Biochemist: The target is a protein from Alphaproteobacteria with a resolvase/invertase-type recombinase catalytic domain, and the binder is an antibody Fv.

The target sequence is: MAIYGYARVSTIDQYLAIQEAALKAAGCTVIQEEKKSGSTKQDRKELNTLLEFMRDGDNLVVTRVDRLARSVGDLQEIVRLLKQKGVTLKATE

The starting heavy and light chains are: VH: QVQLVQSGAEVKKPGSSVKVSCKASGGSSTDLLISWVRQAPGQGLEYLGYIIIDLDIPRYNQKFKGRVTITADKSTSTAYMELSSLRSEDTAVYYCARGETGSDGGDYDIYWGQGTMVTVSS VL: DVVMTQSPLSLPVTLGQPASISCRSSQSLLDRKGNDLLYWFQQRPGQSPRRLIYKGSNRASGVPDRFSGSGSGTDFTLKISRVEAEDVGVYYCMQYLETFWTFGQGTKLEIK

Computed backbone of the complex, before any changes:
Amino acid sequence: MAIYGYARVSTIDQYLAIQEAALKAAGCTVIQEEKKSGSTKQDRKELNTLLEFMRDGDNLVVTRVDRLARSVGDLQEIVRLLKQKGVTLKATE
Amino acid sequence: QVQLVQSGAEVKKPGSSVKVSCKASGGSSTDLLISWVRQAPGQGLEYLGYIIIDLDIPRYNQKFKGRVTITADKSTSTAYMELSSLRSEDTAVYYCARGETGSDGGDYDIYWGQGTMVTVSS
Amino acid sequence: DVVMTQSPLSLPVTLGQPASISCRSSQSLLDRKGNDLLYWFQQRPGQSPRRLIYKGSNRASGVPDRFSGSGSGTDFTLKISRVEAEDVGVYYCMQYLETFWTFGQGTKLEIK
Repeated sequence: MAIYGYARVSTIDQYLAIQEAALKAAGCTVIQEEKKSGSTKQDRKELNTLLEFMRDGDNLVVTRVDRLARSVGDLQEIVRLLKQKGVTLKATE
Repeated sequence: QVQLVQSGAEVKKPGSSVKVSCKASGGSSTDLLISWVRQAPGQGLEYLGYIIIDLDIPRYNQKFKGRVTITADKSTSTAYMELSSLRSEDTAVYYCARGETGSDGGDYDIYWGQGTMVTVSS
Repeated sequence: DVVMTQSPLSLPVTLGQPASISCRSSQSLLDRKGNDLLYWFQQRPGQSPRRLIYKGSNRASGVPDRFSGSGSGTDFTLKISRVEAEDVGVYYCMQYLETFWTFGQGTKLEIK
């Protein structure tokens, strides 16, 4: 249905542009971007907003799955949520 | 209860490849992330990479890029690790491992397979 | 990479005496929820790793209460209050804050 991209870097905006180009090449028409903050409360704010918006049949594309989460536990949590929503996760790399 | 069962020991010649299997049972099948770790005799542990079985999405430790291929068969809940261009220093016990729990940030246990000895010798 | 450093690497202990193993990480292991994502495991000779401590201080199911973990951030300690013969083996710390785990060098515990 819709193809969403998600991009995230820890420090450098130049890496966001590289991710954006890869996500556009993968067919993403809407790309959410996030720069990691030093605050745990703000971490993944844009991703969480995107997850609330996505519906069954949508696609989420990242360049690497570790853009979604830093730890194994957090990554597994997100994968479960996407499955519950019927959202397909893809990685370009 | 989570259980990881690996394929049997292998003896290989330099330059060949080895493929180790890891069948997961028990626990939740919807969040199977399988990690691969190795341990050379008398040495510490080294992380190879992981795969999310349901999505068939692997990630590799950069040290092993180009030699390690991690795949999955969702229908059998089995992950595979293939190491190519084997050298004597690849002689090690290869483990798969799986985290269980973590959907709500609770306990995060790690369950280990029994290990697969891979011996690379002339 | 997060570098994990253990000490000592060899730990001879008399039966019934306490043992203490130190683990230090090159960066904080606190996650966004305030948990220390540090794992201790034991490996007995010829066996796969056995779970001991998760989140820095929580004993895994079935682990005797003589094992305890403490510390936070970058400095962690595993203690055995009274060493028993079955405690022989190598003890590792591991960070799982990142998806690619990294390990301490191991501490070989032996009965003197």

Where is the site?

Structural biologist: It mainly spans target Arg64 to Ala91, taking in loop residues, a helix from Val72 to Lys83 and a strand beyond it. I call antibody residues heavy or light, numbered sequentially along each chain; all others are the target's. Every structure and binding effect here is predicted by computer rather than measured.

Biochemist: Does the light T99S variant weaken or strengthen the association with the target?

Structural biologist: It is predicted to do neither, so the start remains our baseline. Light Thr99 rests against Ser71 and makes a backbone-to-backbone hydrogen bond with Arg70. Serine could keep that bond, but the variant's placement is too uncertain to tell.

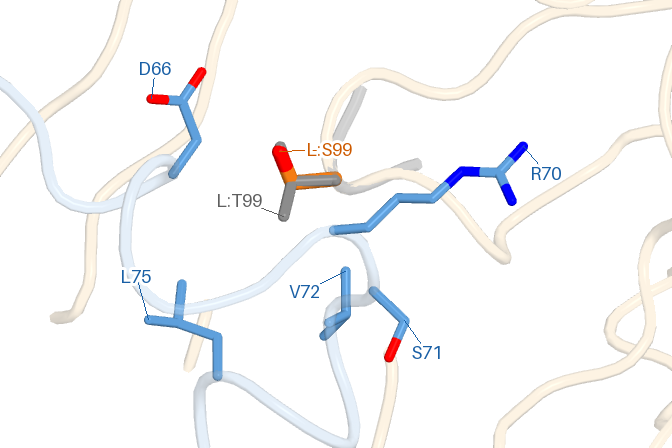
Light T99S beside target Arg70, Ser71 and Val72, with the old side chain gray, the new one orange and target residues blue. In every panel, a dashed line is a polar contact in that particular model; the text goes by what most predictions agree on, which may be fewer bonds.

Biochemist: Is the binder improved by light D31L?

Structural biologist: It appears not; predicted binding worsens. Light Asp31 only grazes Thr40, and the leucine variant cannot be placed reliably, so the contacts don't explain the loss. Aspartate stays.

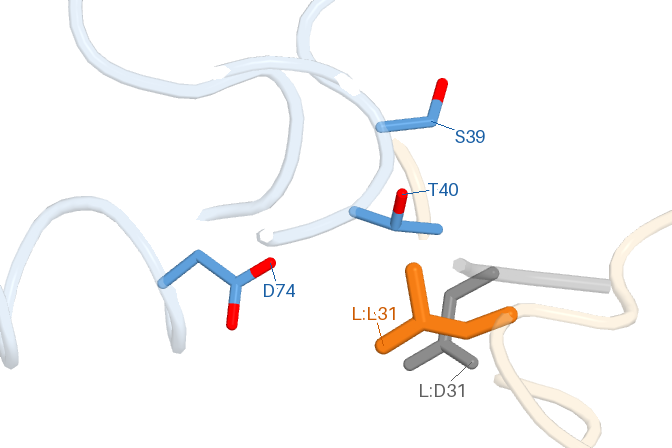
Light D31L near target Ser39, Thr40 and Asp74.

Biochemist: True or false: heavy Y50R with light Q27L would outperform the baseline.

Structural biologist: False, it is expected to underperform, and both are dropped. Heavy Tyr50 lies against Val65 and Leu75, while light Gln27 hydrogen-bonds to Arg70. Arginine would bring charge to a hydrophobic patch, and leucine's side chain cannot hydrogen-bond. Either might hurt, but they come together and give no dependable structure.

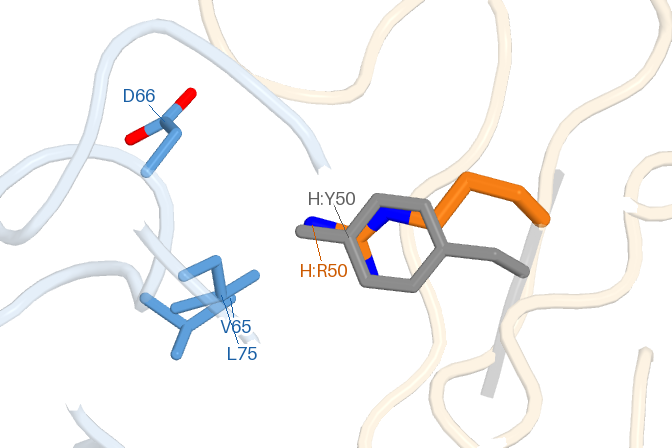
Heavy Y50R with target Val65, Asp66 and Leu75.

Biochemist: Determine whether binding rises after heavy L55Y.

Structural biologist: Yes, predicted binding rises greatly, making this the baseline. Heavy Leu55 contacts Val79 and Leu89. Tyrosine keeps both, reaches Thr88 and hydrogen-bonds to the Val87 backbone, while heavy Ile57 gains contact with Lys90. A large ring with a polar tip seems to suit a spot where hydrophobic side chains adjoin accessible backbone.

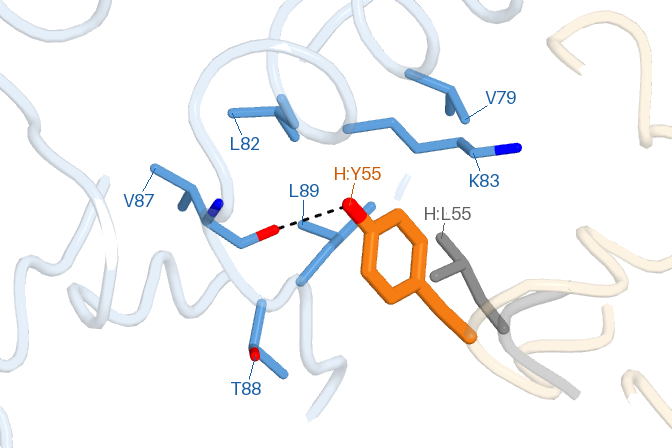
Heavy L55Y among target Val79, Val87, Thr88 and Leu89.

Biochemist: Does heavy T30D weaken or strengthen the association?

Structural biologist: Neither, in the prediction, so threonine stays. Heavy Thr30 touches Arg80 and hydrogen-bonds to it; aspartate keeps the contact and forms a salt bridge instead. Trading one polar interaction for another apparently gains little here.

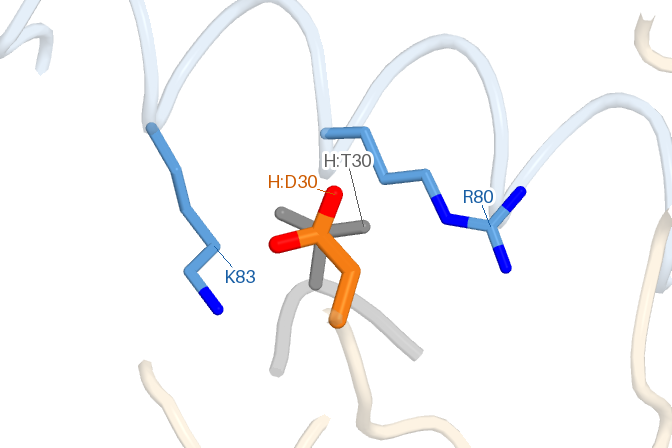
Heavy T30D beside target Arg80 and Lys83.

Biochemist: Is the binder improved by heavy I57L?

Structural biologist: It appears not; computed binding hardly changes, and isoleucine remains. Both side chains sit against Val65, Leu89 and Lys90, suggesting that this surface accepts either branching pattern in a hydrophobic residue of this size.

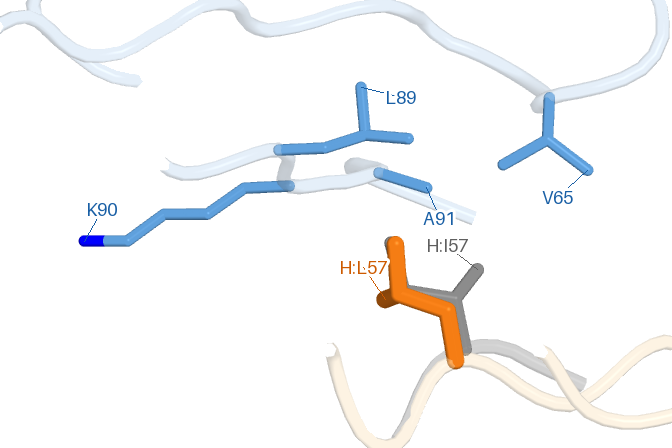
Heavy I57L with target Val65, Leu89, Lys90 and Ala91.

Biochemist: True or false: light K33N would outperform the baseline.

Structural biologist: False, the two are predicted to roughly tie, and lysine stays. Light Lys33 forms a salt bridge with Glu77, whereas asparagine makes no lasting contact. The bridge seems dispensable, perhaps because water competes for both charges.

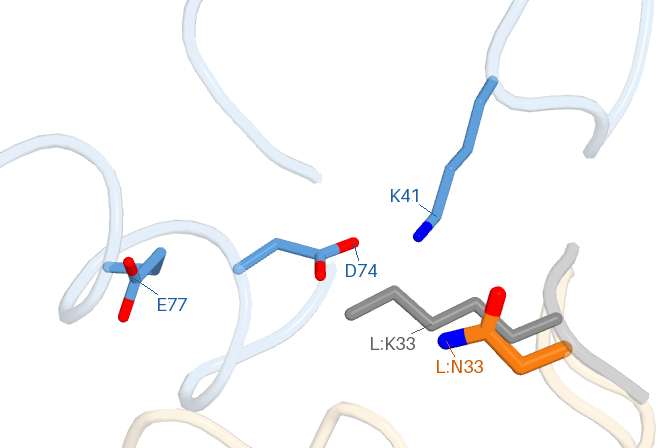
Light K33N near target Lys41, Asp74 and Glu77.

Biochemist: Determine whether binding rises after heavy D31G.

Structural biologist: Yes, modelled binding rises, and glycine joins the baseline. Heavy Asp31 forms a salt bridge with Arg80, while glycine merely brushes Gln76, Val79 and Arg80. Heavy Thr30 gains a backbone hydrogen bond to Arg80, and heavy Asp54 gains contact with Val79 but loses its bridge to Lys83. Removing the side chain may let the loop settle against the helix, outweighing the lost charge pairs.

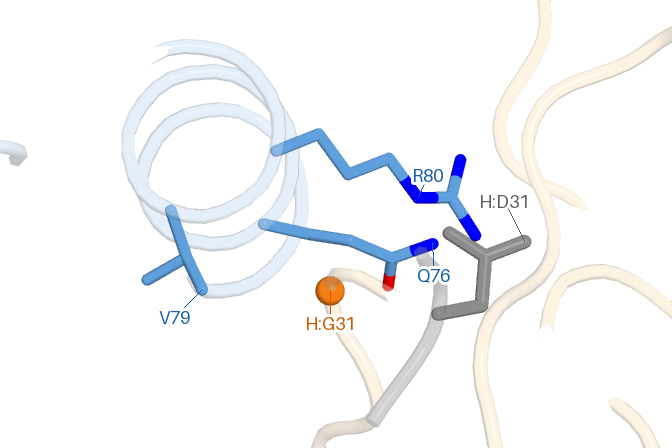
Heavy D31G beside target Gln76, Val79 and Arg80.

Biochemist: Does heavy G105H with light T99E weaken or strengthen the association?

Structural biologist: The pair is predicted to strengthen it, and both enter the baseline. Heavy His105 reaches Glu77, where glycine has no stable contact. Light Glu99 keeps the backbone bond to Arg70 but lies against Asp66 instead of Val72, despite the like charges. Heavy Tyr50 picks up Val72 as heavy Tyr108 releases it, heavy Asp54 leaves Val79, and heavy Arg59 stops resting on Arg64. The histidine's added surface may help, but neither substitution can be credited alone.

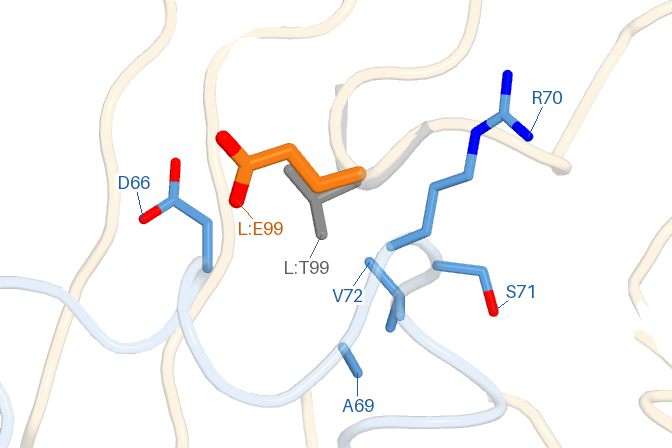
Light T99E with target Asp66, Arg70 and Val72.

Biochemist: Is the binder improved by heavy D54T?

Structural biologist: It appears not; predicted binding is much the same, so aspartate stays. Either residue leans on Lys83. Heavy Ser29 gains a hydrogen bond to Gln76, and heavy Leu32 meets Gln76 and Arg80, but heavy Thr30 loses its backbone bond to Arg80 and heavy Tyr55 leaves Lys83. These shifts may cancel, and a negative charge seems unnecessary here.

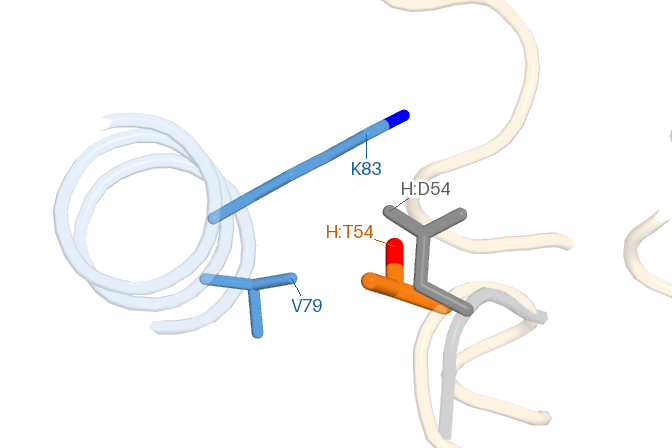
Heavy D54T beside target Val79 and Lys83.

Biochemist: True or false: heavy R59L would outperform the baseline.

Structural biologist: False, a near tie is expected, and the baseline holds. Heavy Arg59 touches Val65 and forms a salt bridge with Asp66, but sits near the positive Arg64. Leucine simply rests against Arg64 and Asp66. Losing an attraction and a repulsion together may even out.

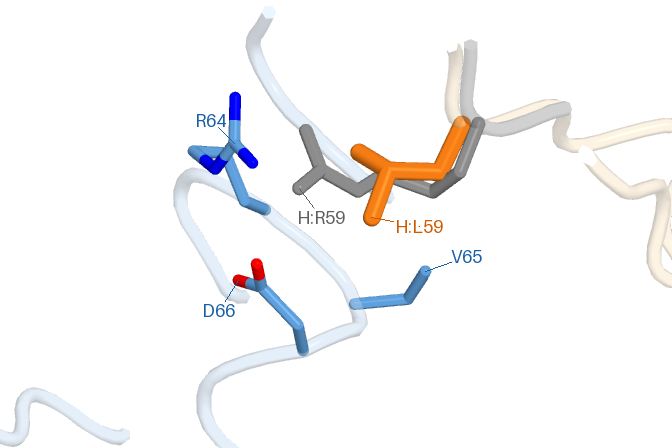
Heavy R59L with target Arg64, Val65 and Asp66.

Biochemist: Determine whether binding rises after heavy S28K.

Structural biologist: No, computed binding stays about flat, so serine remains. Heavy Ser28 skims Arg80; lysine makes fuller contact but brings a like charge close, which may offset the benefit. Heavy Asp54 also regains Val79, while heavy Thr101 loses its hydrogen bond to Arg80.

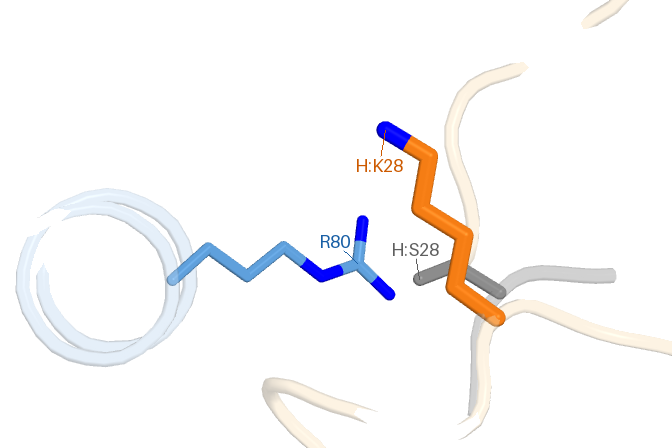
Heavy S28K beside target Arg80.

Biochemist: Does heavy D54R weaken or strengthen the association?

Structural biologist: It is predicted to weaken it severely, and is not kept. Heavy Asp54 lies against Lys83, with Arg80 on the same helix. The variant has no trustworthy placement, but since neutral threonine is tolerated, I suspect arginine's positive charge or bulk rather than loss of the acid.

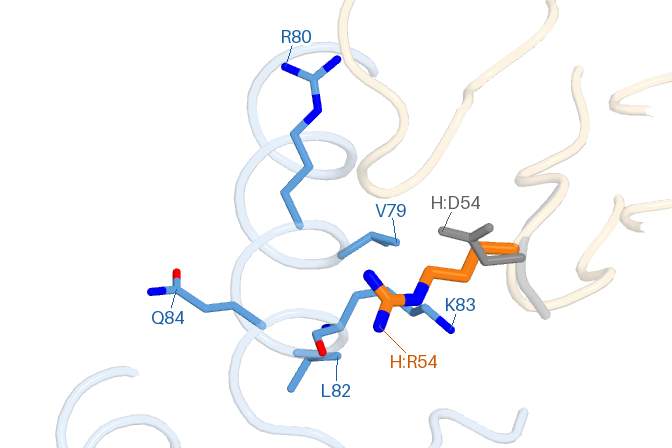
Heavy D54R, laid onto the baseline's pose, near target Val79, Arg80, Lys83 and Gln84.

Biochemist: Is the binder improved by heavy Y55L with heavy Y108F?

Structural biologist: It appears not; modelled binding worsens, and both tyrosines stay. Heavy Leu55 keeps Leu89 but gives up Val79, Lys83, Thr88 and the Val87 backbone bond. Heavy Phe108 touches Gly73 just as tyrosine does. Elsewhere, heavy Ile52 loses Val65 and heavy Ile57 loses Leu89, while heavy Asp54 trades close contact with Lys83 for a salt bridge, heavy Arg59 settles against Asp66 and light Trp101 meets Val72. Given the earlier gain from heavy L55Y alone, its reversal is the likelier cause.

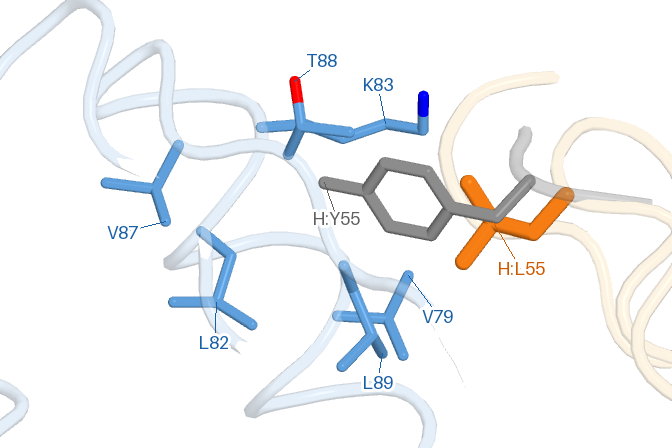
Heavy Y55L among target Val79, Lys83, Val87, Thr88 and Leu89.

Biochemist: True or false: heavy R59N with heavy H105S would outperform the baseline.

Structural biologist: False, they are predicted to be about level, so neither is kept. Heavy Asn59 hydrogen-bonds to Asp66 in place of the salt bridge, losing the Val65 contact but also the like-charge pairing with Arg64. Heavy Ser105 loses touch with Glu77, and heavy Asp54 regains Val79. The histidine may be dispensable, though the substitutions could mask each other.

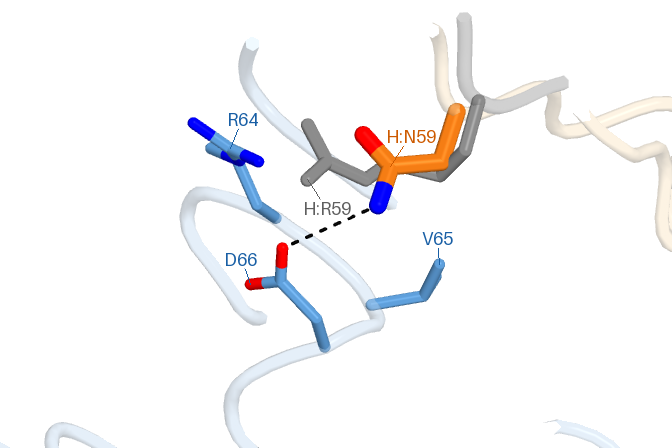
Heavy R59N with target Arg64, Val65 and Asp66.

Biochemist: Determine whether binding rises after heavy G31N.

Structural biologist: No, predicted binding stays roughly flat, and glycine remains. Its faint contacts with Gln76, Val79 and Arg80 give way to asparagine grazing Lys83. Hydrogen bonding to Arg80 passes from heavy Thr30 to heavy Ser28 and Ser29, and heavy Leu32 replaces heavy Leu33 against Gln76. Since asparagine does as well as glycine, the earlier gain may owe more to removing aspartate's charge than to making room.

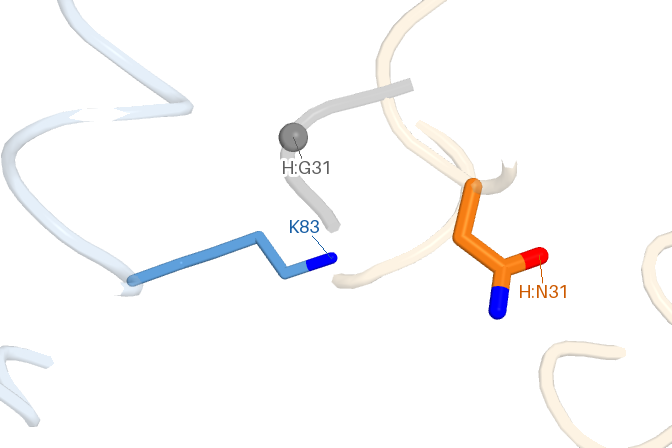
Heavy G31N near target Lys83, with the baseline binder laid onto the variant's pose.

Biochemist: Which design ranks best overall?

Structural biologist: The one carrying heavy D31G, L55Y and G105H with light T99E. It is predicted to bind far better than the start, with a confidently modelled interface.

Its sequence is: VH: QVQLVQSGAEVKKPGSSVKVSCKASGGSSTGLLISWVRQAPGQGLEYLGYIIIDYDIPRYNQKFKGRVTITADKSTSTAYMELSSLRSEDTAVYYCARGETGSDHGDYDIYWGQGTMVTVSS VL: DVVMTQSPLSLPVTLGQPASISCRSSQSLLDRKGNDLLYWFQQRPGQSPRRLIYKGSNRASGVPDRFSGSGSGTDFTLKISRVEAEDVGVYYCMQYLEEFWTFGQGTKLEIK

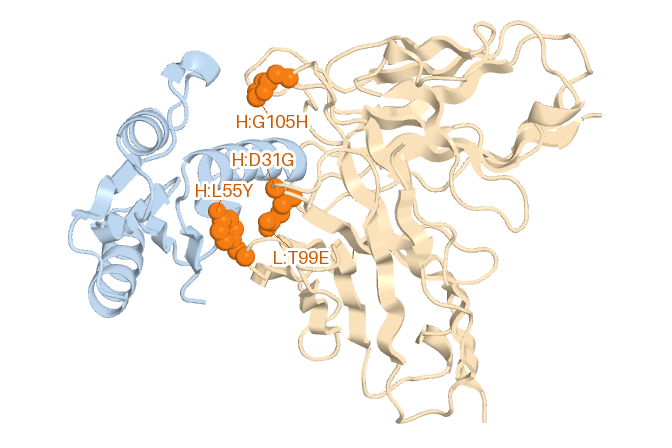
The whole final complex, with the target pale blue, the binder pale orange and side chains that differ from the start as orange spheres.

Biochemist: What does this target want from a binder?

Structural biologist: The predictions favor a hydrophobic core, with heavy Leu33, Tyr50, Ile52, Tyr55 and Ile57 covering Val65, Val72, Leu75, Val79 and Leu89. The clearest preference is tyrosine over leucine at heavy 55, where it spans helix and strand and bonds to the backbone. Heavy 31 does better with neutral glycine or asparagine than with aspartate. Around this core, light Arg32 pairs with Asp74, and light Glu98 and the backbone of light 99 hold Arg70. Heavy His105 and light Glu99 are favored as a pair.

Heavy 57 accepts isoleucine or leucine, heavy 54 aspartate or threonine, and heavy 59 needs no charge. The predictions argue against arginine at heavy 54 above all, and also against leucine at light 31 and the combination of heavy Arg50 with light Leu27. They give little reason to add salt bridges for their own sake.